The binder covered a long, largely helical surface of an LTXXQ motif family protein from Cloacibacterium, rich in arginine and lysine and interrupted by small nonpolar patches. It was a 73-residue minibinder of three helices. All structures and outcomes here were computed predictions rather than measurements, and real binding may differ.

Target sequence: MTKKIILSAAIFGAVFMFGQERQKLTPEQREAKKAEMVQKAKERQQAHLDKMTTELNLSKKQVEQIKALQEKNNAEREANRAKMEEVRKQRQQEMQAKRDAHDAEMKKILSPEQYDKWQKQRLENMQKQRDAWKNKAMRKGGKQGGMKPQNTPQ

Starting binder: SKILEEDSLDLEAMMEDIIHALENPSISISETMDKLRDAIGIAEFIVDEFGPEAKEVRDDLRTLEKVLNILDN

Predicted complex (target, then binder):
Amino acid sequence: MTKKIILSAAIFGAVFMFGQERQKLTPEQREAKKAEMVQKAKERQQAHLDKMTTELNLSKKQVEQIKALQEKNNAEREANRAKMEEVRKQRQQEMQAKRDAHDAEMKKILSPEQYDKWQKQRLENMQKQRDAWKNKAMRKGGKQGGMKPQNTPQ
Amino acid sequence: SKILEEDSLDLEAMMEDIIHALENPSISISETMDKLRDAIGIAEFIVDEFGPEAKEVRDDLRTLEKVLNILDN
Repeated sequence: MTKKIILSAAIFGAVFMFGQERQKLTPEQREAKKAEMVQKAKERQQAHLDKMTTELNLSKKQVEQIKALQEKNNAEREANRAKMEEVRKQRQQEMQAKRDAHDAEMKKILSPEQYDKWQKQRLENMQKQRDAWKNKAMRKGGKQGGMKPQNTPQ
Repeated sequence: SKILEEDSLDLEAMMEDIIHALENPSISISETMDKLRDAIGIAEFIVDEFGPEAKEVRDDLRTLEKVLNILDN
């Protein structure tokens, strides 16, 4: 079991990186982290534009036109995101209502003991699905579905 | 609520990894976008499961989508 001991040390290091002694961020810290993420993305986009400028010998006017296009695209995507967020909120309210109605019907059908067992089993099944999904997502390291090719034309 | 907090901490760790990827020139924009898509998927799952209770995760989802859109230009 010497390989398991070595792997345990590596696994312990990974756990340390992702969640060892994790503390919930304060609202202020969360806002700062989100702002940092947005700022870093903008810096990365600018670096890419700088490289394009050199490789294509872009004029100053062309650079400003590309920046304006990027800003327009970002604004359009943000507006679409806001619309989709409202759709998601409505769908979640509908799904919650359906779950509550189903639960109420089950409570009418089942005895109290059967209902408690059903609730426990439902929670356990949900936990299994969540764990399986997380393991799949973490193992892929950022790839979308190992069973689906990521060769979408664009 | 405890489950929501655990899932939220997992998402937070993924977001920190994304910040690191954004800072690191050795990590491609494509790889960083893949990390973003994974985090978005987890955030969407949490939001669907917990509904109104997941306000903070919904805000995270909004930010992740904004960042992805910036990089996808």

Each candidate introduced substitutions into the best binder so far, called the template.

## Candidate 1: I42T

Ile42, in the binder's second helix, rested against target Trp133. With I42T in place, the binder was predicted to fall far short of the template. No reliable pose emerged, perhaps because the smaller, polar threonine covered the indole ring poorly.

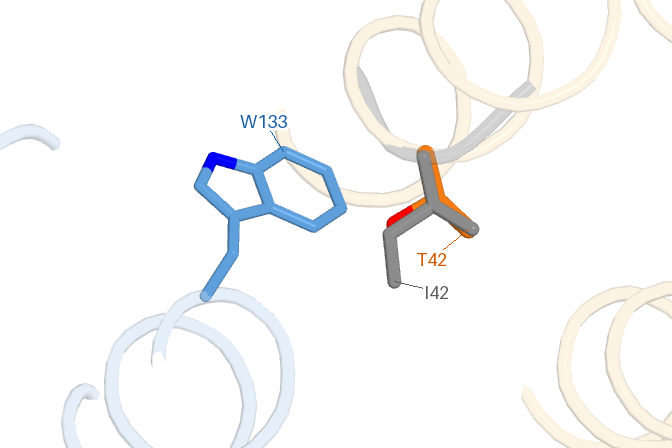
I42T overlaid on the template pose beside target Trp133, with the old side chain gray, the new one orange and target residues blue. In every panel, a dashed line is a polar contact in that particular model; the text follows the consensus of the predictions, so the two can differ.

## Candidate 2: L71A

Leu71, at the end of the binder's third helix, touched target Ala41 and Arg44. Relative to the template, L71A greatly weakened the modelled association. The binder could not be placed with confidence; alanine was probably too short to reach those partners.

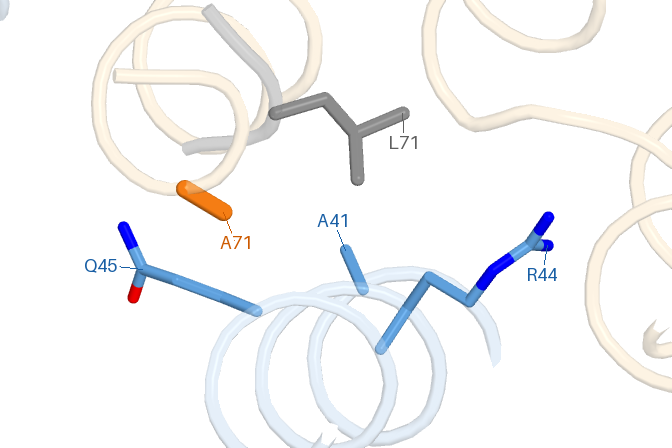
L71A on the template pose, with target Ala41, Arg44 and Gln45.

## Candidate 3: E44M+L64V

In the binder, second-helix Glu44 formed a salt bridge with target Arg88, and third-helix Leu64 met target Met37. E44M+L64V was expected to weaken binding severely. The pose became uncertain, and the lost charge, the shortened nonpolar side chain or both could have been responsible.

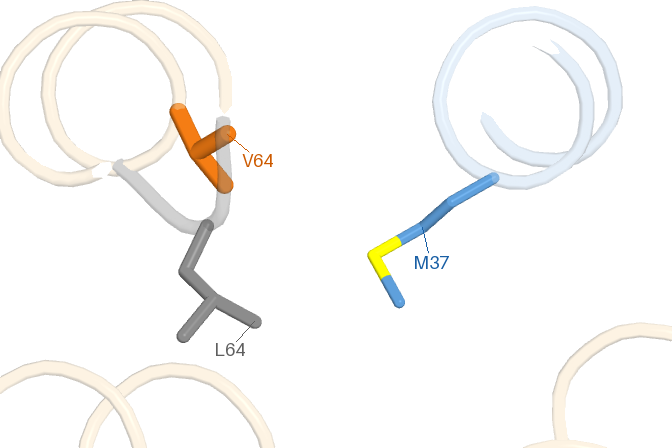
L64V on the template pose, with target Met37.

## Candidate 4: I42F

This substitution replaced binder Ile42, the neighbor of target Trp133, with phenylalanine. The predicted affinity conferred by I42F exceeded that of the template, and this became the new template.

Phe42 kept the tryptophan contact, plausibly offering a broader nonpolar face than isoleucine or threonine. Binder Phe45, Glu49 and Glu65 gained contacts with target Gln129, Met126 and Arg88, respectively, while hydrogen bonds to target Gln92 disappeared.

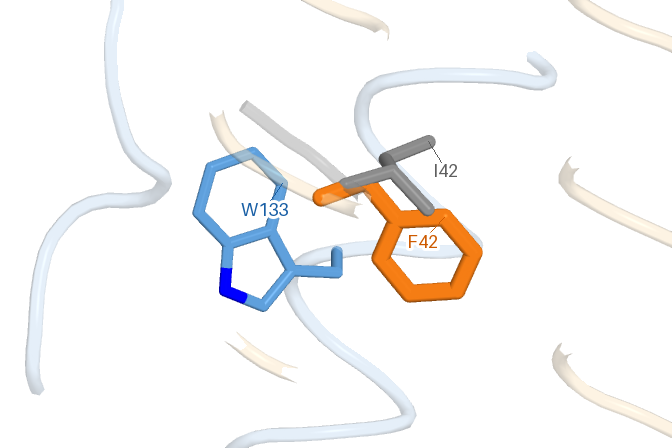
I42F beside target Trp133.

## Candidate 5: H20S+G51A

His20, in the binder's first helix, had no steady target partner, and its loop residue Gly51 only grazed target Gln92. With H20S+G51A, the modelled binder performed far below the template and had no dependable pose. Contacts did not explain this, although the loop may have needed glycine's backbone freedom.

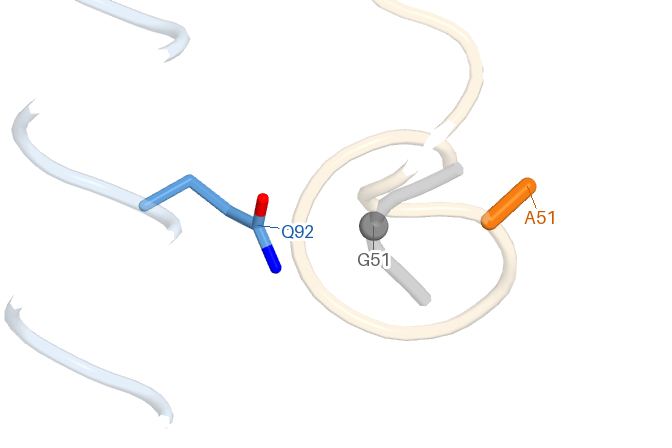
G51A on the template pose, with target Gln92.

## Candidate 6: E5R+L71F

Binder Glu5, in the first helix, brushed target Lys24, while binder Leu71 lay against target Ala41 and Arg44. E5R+L71F sharply weakened the predicted association relative to the template, leaving the pose unresolved. The ring may have been too bulky there, but the charge reversal could also have contributed.

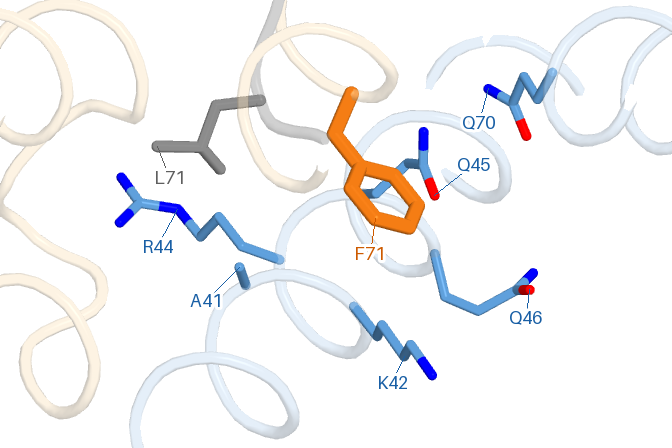
L71F on the template pose, with target residues including Ala41, Lys42, Arg44 and Gln45.

## Candidate 7: N24Q

Asn24, in the loop after the binder's first helix, made marginal contact with target Arg44. N24Q was expected to leave binding about as it was, and was not retained. Gln24 gained a backbone hydrogen bond to that arginine, and binder Ile19 reached target Lys40, apparently with little net benefit.

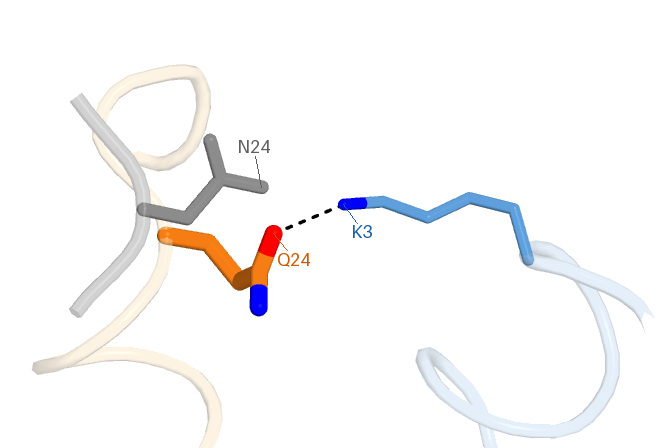
N24Q shown with target Lys3.

## Candidate 8: E56Q

Glu56, in the binder's third helix, paired with target Lys24 and met target Arg30 through packing and a backbone hydrogen bond. The computed affinity with E56Q roughly equalled that of the template, which stayed. Gln56 kept only the packing, suggesting that the salt bridge and hydrogen bond were dispensable.

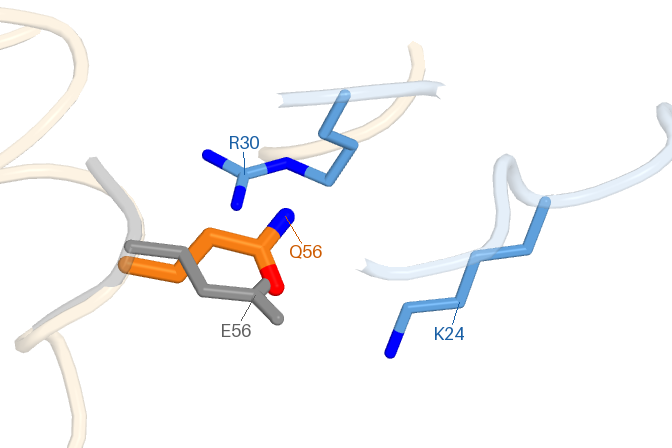
E56Q with target Lys24 and Arg30.

## Candidate 9: R58A

Arg58, in the binder's third helix, scarcely reached target Lys89. With R58A in place, the binder was predicted to underperform the template badly, with no trustworthy pose. So faint a contact could not account for this; arginine may instead have stabilized the binder's own acidic fold.

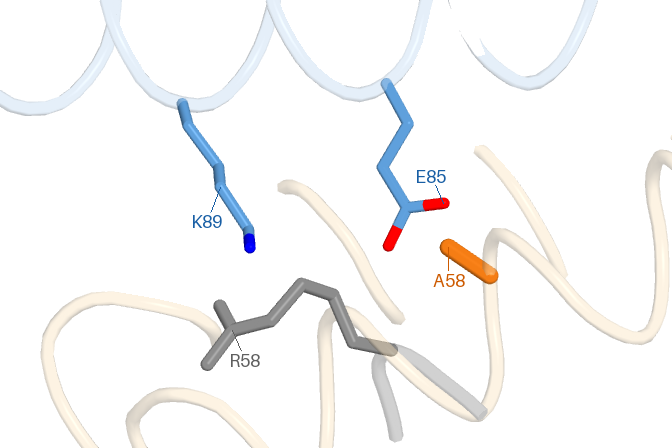
R58A on the template pose, with target Glu85 and Lys89.

## Candidate 10: V67L

Val67, in the binder's third helix, sat among target Met37, Val38 and Ala41. V67L hardly altered the modelled association, and the template was kept. Leucine held the first two partners but lost the third, and binder Leu64 left target Met37. The extra bulk seemed to rearrange the packing without improving it.

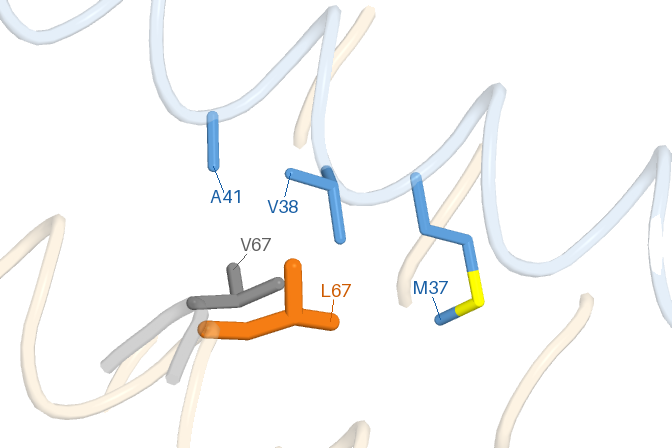
V67L with target Met37, Val38 and Ala41.

## Candidate 11: L64E

Binder Leu64 leaned on target Met37 from the third helix. L64E was expected to impair binding greatly, and no convincing pose remained. Burying a carboxylate against methionine would be costly, so this site probably needed a nonpolar side chain.

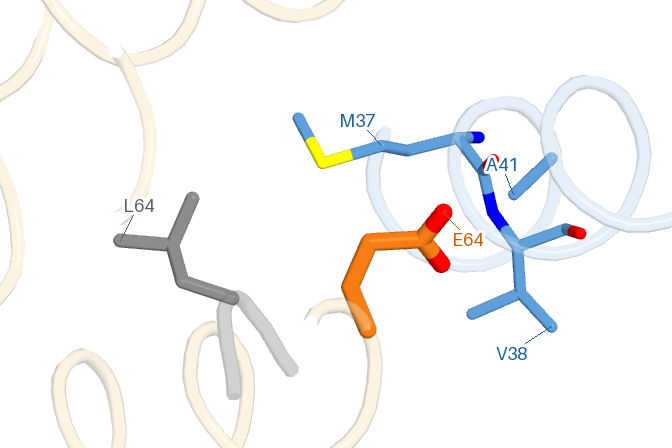
L64E on the template pose, with target Met37, Val38 and Ala41.

## Candidate 12: D60Y+N73Q

Asp60, in the binder's third helix, formed salt bridges with target Arg30 and Lys34. The binder's terminal Asn73 hydrogen-bonded to the target's Gln70, Asn73 and Asn74. The predicted affinity with D60Y+N73Q trailed far behind the template's, and the pose was uncertain. Losing the charge pairs was a plausible cause, though inseparable from lengthening the terminal side chain.

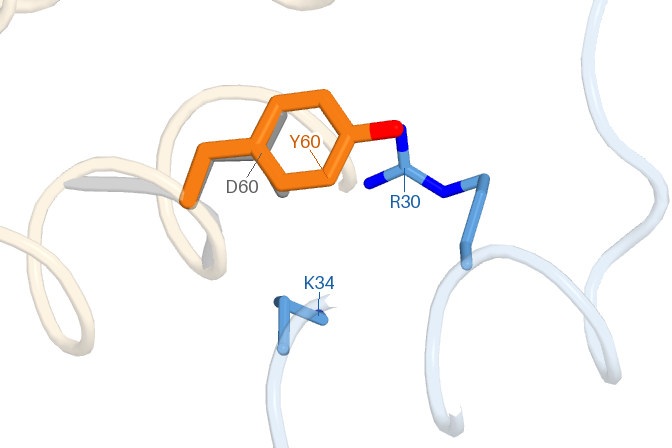
D60Y on the template pose, with target Arg30 and Lys34.

## Candidate 13: I27Q+G41E

Binder loop residue Ile27 made a backbone hydrogen bond to target Arg44, and second-helix Gly41 skimmed target Trp133. With I27Q+G41E, the binder appeared far weaker than the template in the prediction.

Gln27 kept the hydrogen bond and Glu41 paired with target Lys136, but the pose shifted. Binder Ile29 and Leu71 both came away from target Arg44, and Ile29 also left target His48. That lost packing probably outweighed the new salt bridge, whichever substitution caused it.

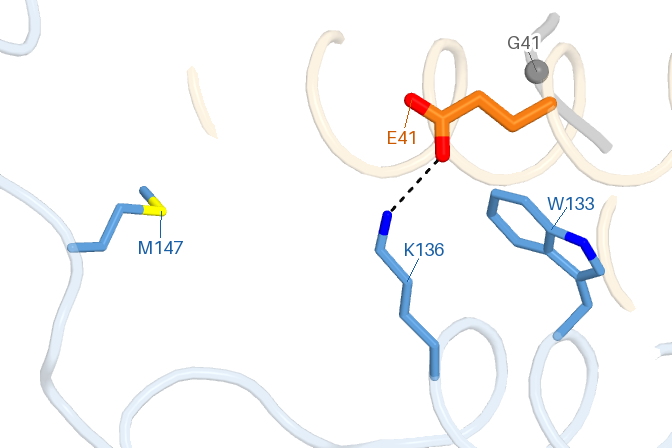
G41E with target Trp133, Lys136 and Met147.

## Candidate 14: E49Q+D72N

Glu49, in the binder's second helix, lay against target Met126, while Asp72 in its tail made a backbone hydrogen bond to target Arg77. Relative to the template, E49Q+D72N strengthened the predicted association, and both substitutions were carried forward.

Gln49 only brushed target Arg99 and Met126, whereas Asn72 kept its bond and added packing against target Arg77. Binder Glu65 gained a salt bridge to target Arg81, and binder Lys66 traded target Val38 for that same arginine. Neutral amides may have been easier to bury partly, but neither substitution was tested alone.

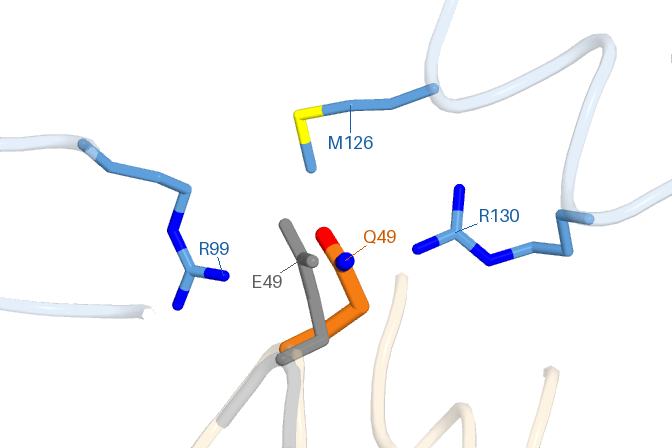
E49Q with target Arg99, Met126 and Arg130.

## Candidate 15: E6Y+I18M

In the binder's first helix, Glu6 lightly touched target Arg22, and Ile18 rested on target Met37. E6Y+I18M was expected to weaken binding greatly. The binder adopted a different pose, with Tyr6 against target Lys34, Met37, Val38 and Arg81, and Met18 just reaching target Val15. Tyrosine may have competed for the nonpolar patch, or methionine may have fitted it poorly.

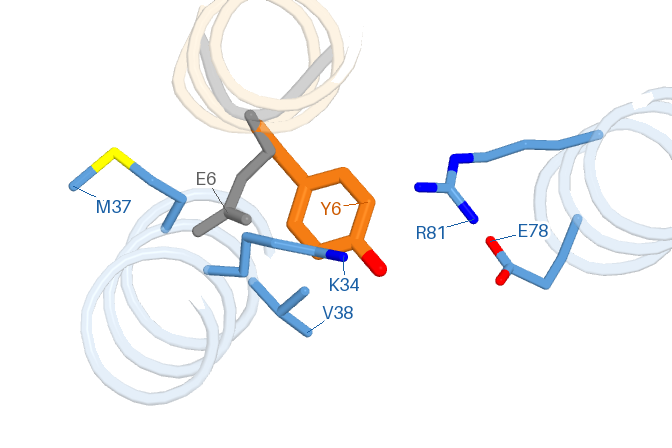
E6Y with target Lys34, Met37, Val38, Glu78 and Arg81, the template overlaid on the new pose.

## Candidate 16: D7M

Asp7, in the binder's first helix, formed salt bridges with target Arg130 and Lys134. The computed affinity conferred by D7M exceeded that of the template, and the substitution was kept.

Met7 packed against target Met126 and Arg130. Binder Ile3 moved onto target Leu123 and Met126, and binder Glu6 paired with target Arg130, although binder Asp10 lost its bridge to target Lys134. Methionine probably extended a nonpolar cluster while a neighboring acid took over the charge pairing.

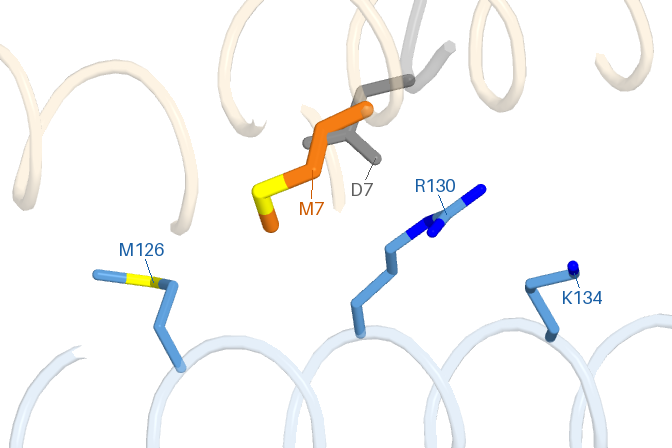
D7M with target Met126, Arg130 and Lys134.

## The resulting binder and the target's preferences

The best design overall was candidate 16, carrying D7M+I42F+E49Q+D72N, and it was predicted to bind far better than the start.

Final binder: SKILEEMSLDLEAMMEDIIHALENPSISISETMDKLRDAIGFAEFIVDQFGPEAKEVRDDLRTLEKVLNILNN

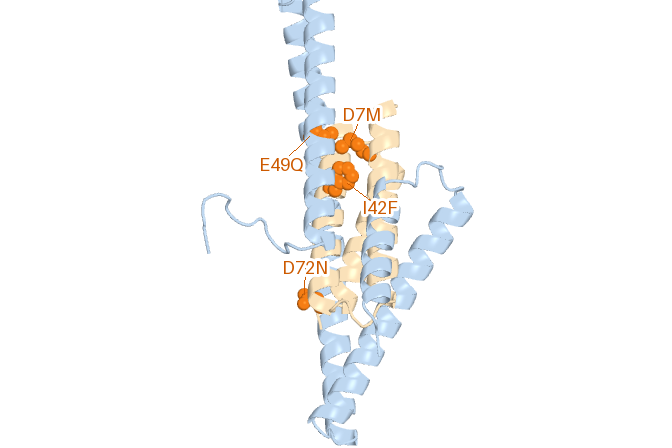
The final complex, with the target pale blue, the binder pale orange and side chains differing from the start as orange spheres.

The predictions favored nonpolar coverage of two target regions. Around target Met37, Val38 and Ala41, the binder used aliphatic side chains, including Ile18, Leu64, Val67 and Leu71, with leucine also tolerated at position 67. From target Leu123 to Trp133, it did best with methionine at position 7 and phenylalanine at 42, supported by its Ile3 and Phe45.

Around these patches, the favored binder kept acidic Glu44, Asp60 and Glu65 opposite target arginines, retained its Arg58, and carried neutral amides at 49 and 72 together. The predictions argued against a small polar residue at binder position 42, an acid at 64 or truncation at 71, and more tentatively against disturbing binder Gly41 and Gly51. They also disfavored gaining a salt bridge at the expense of established packing, even on so basic a target.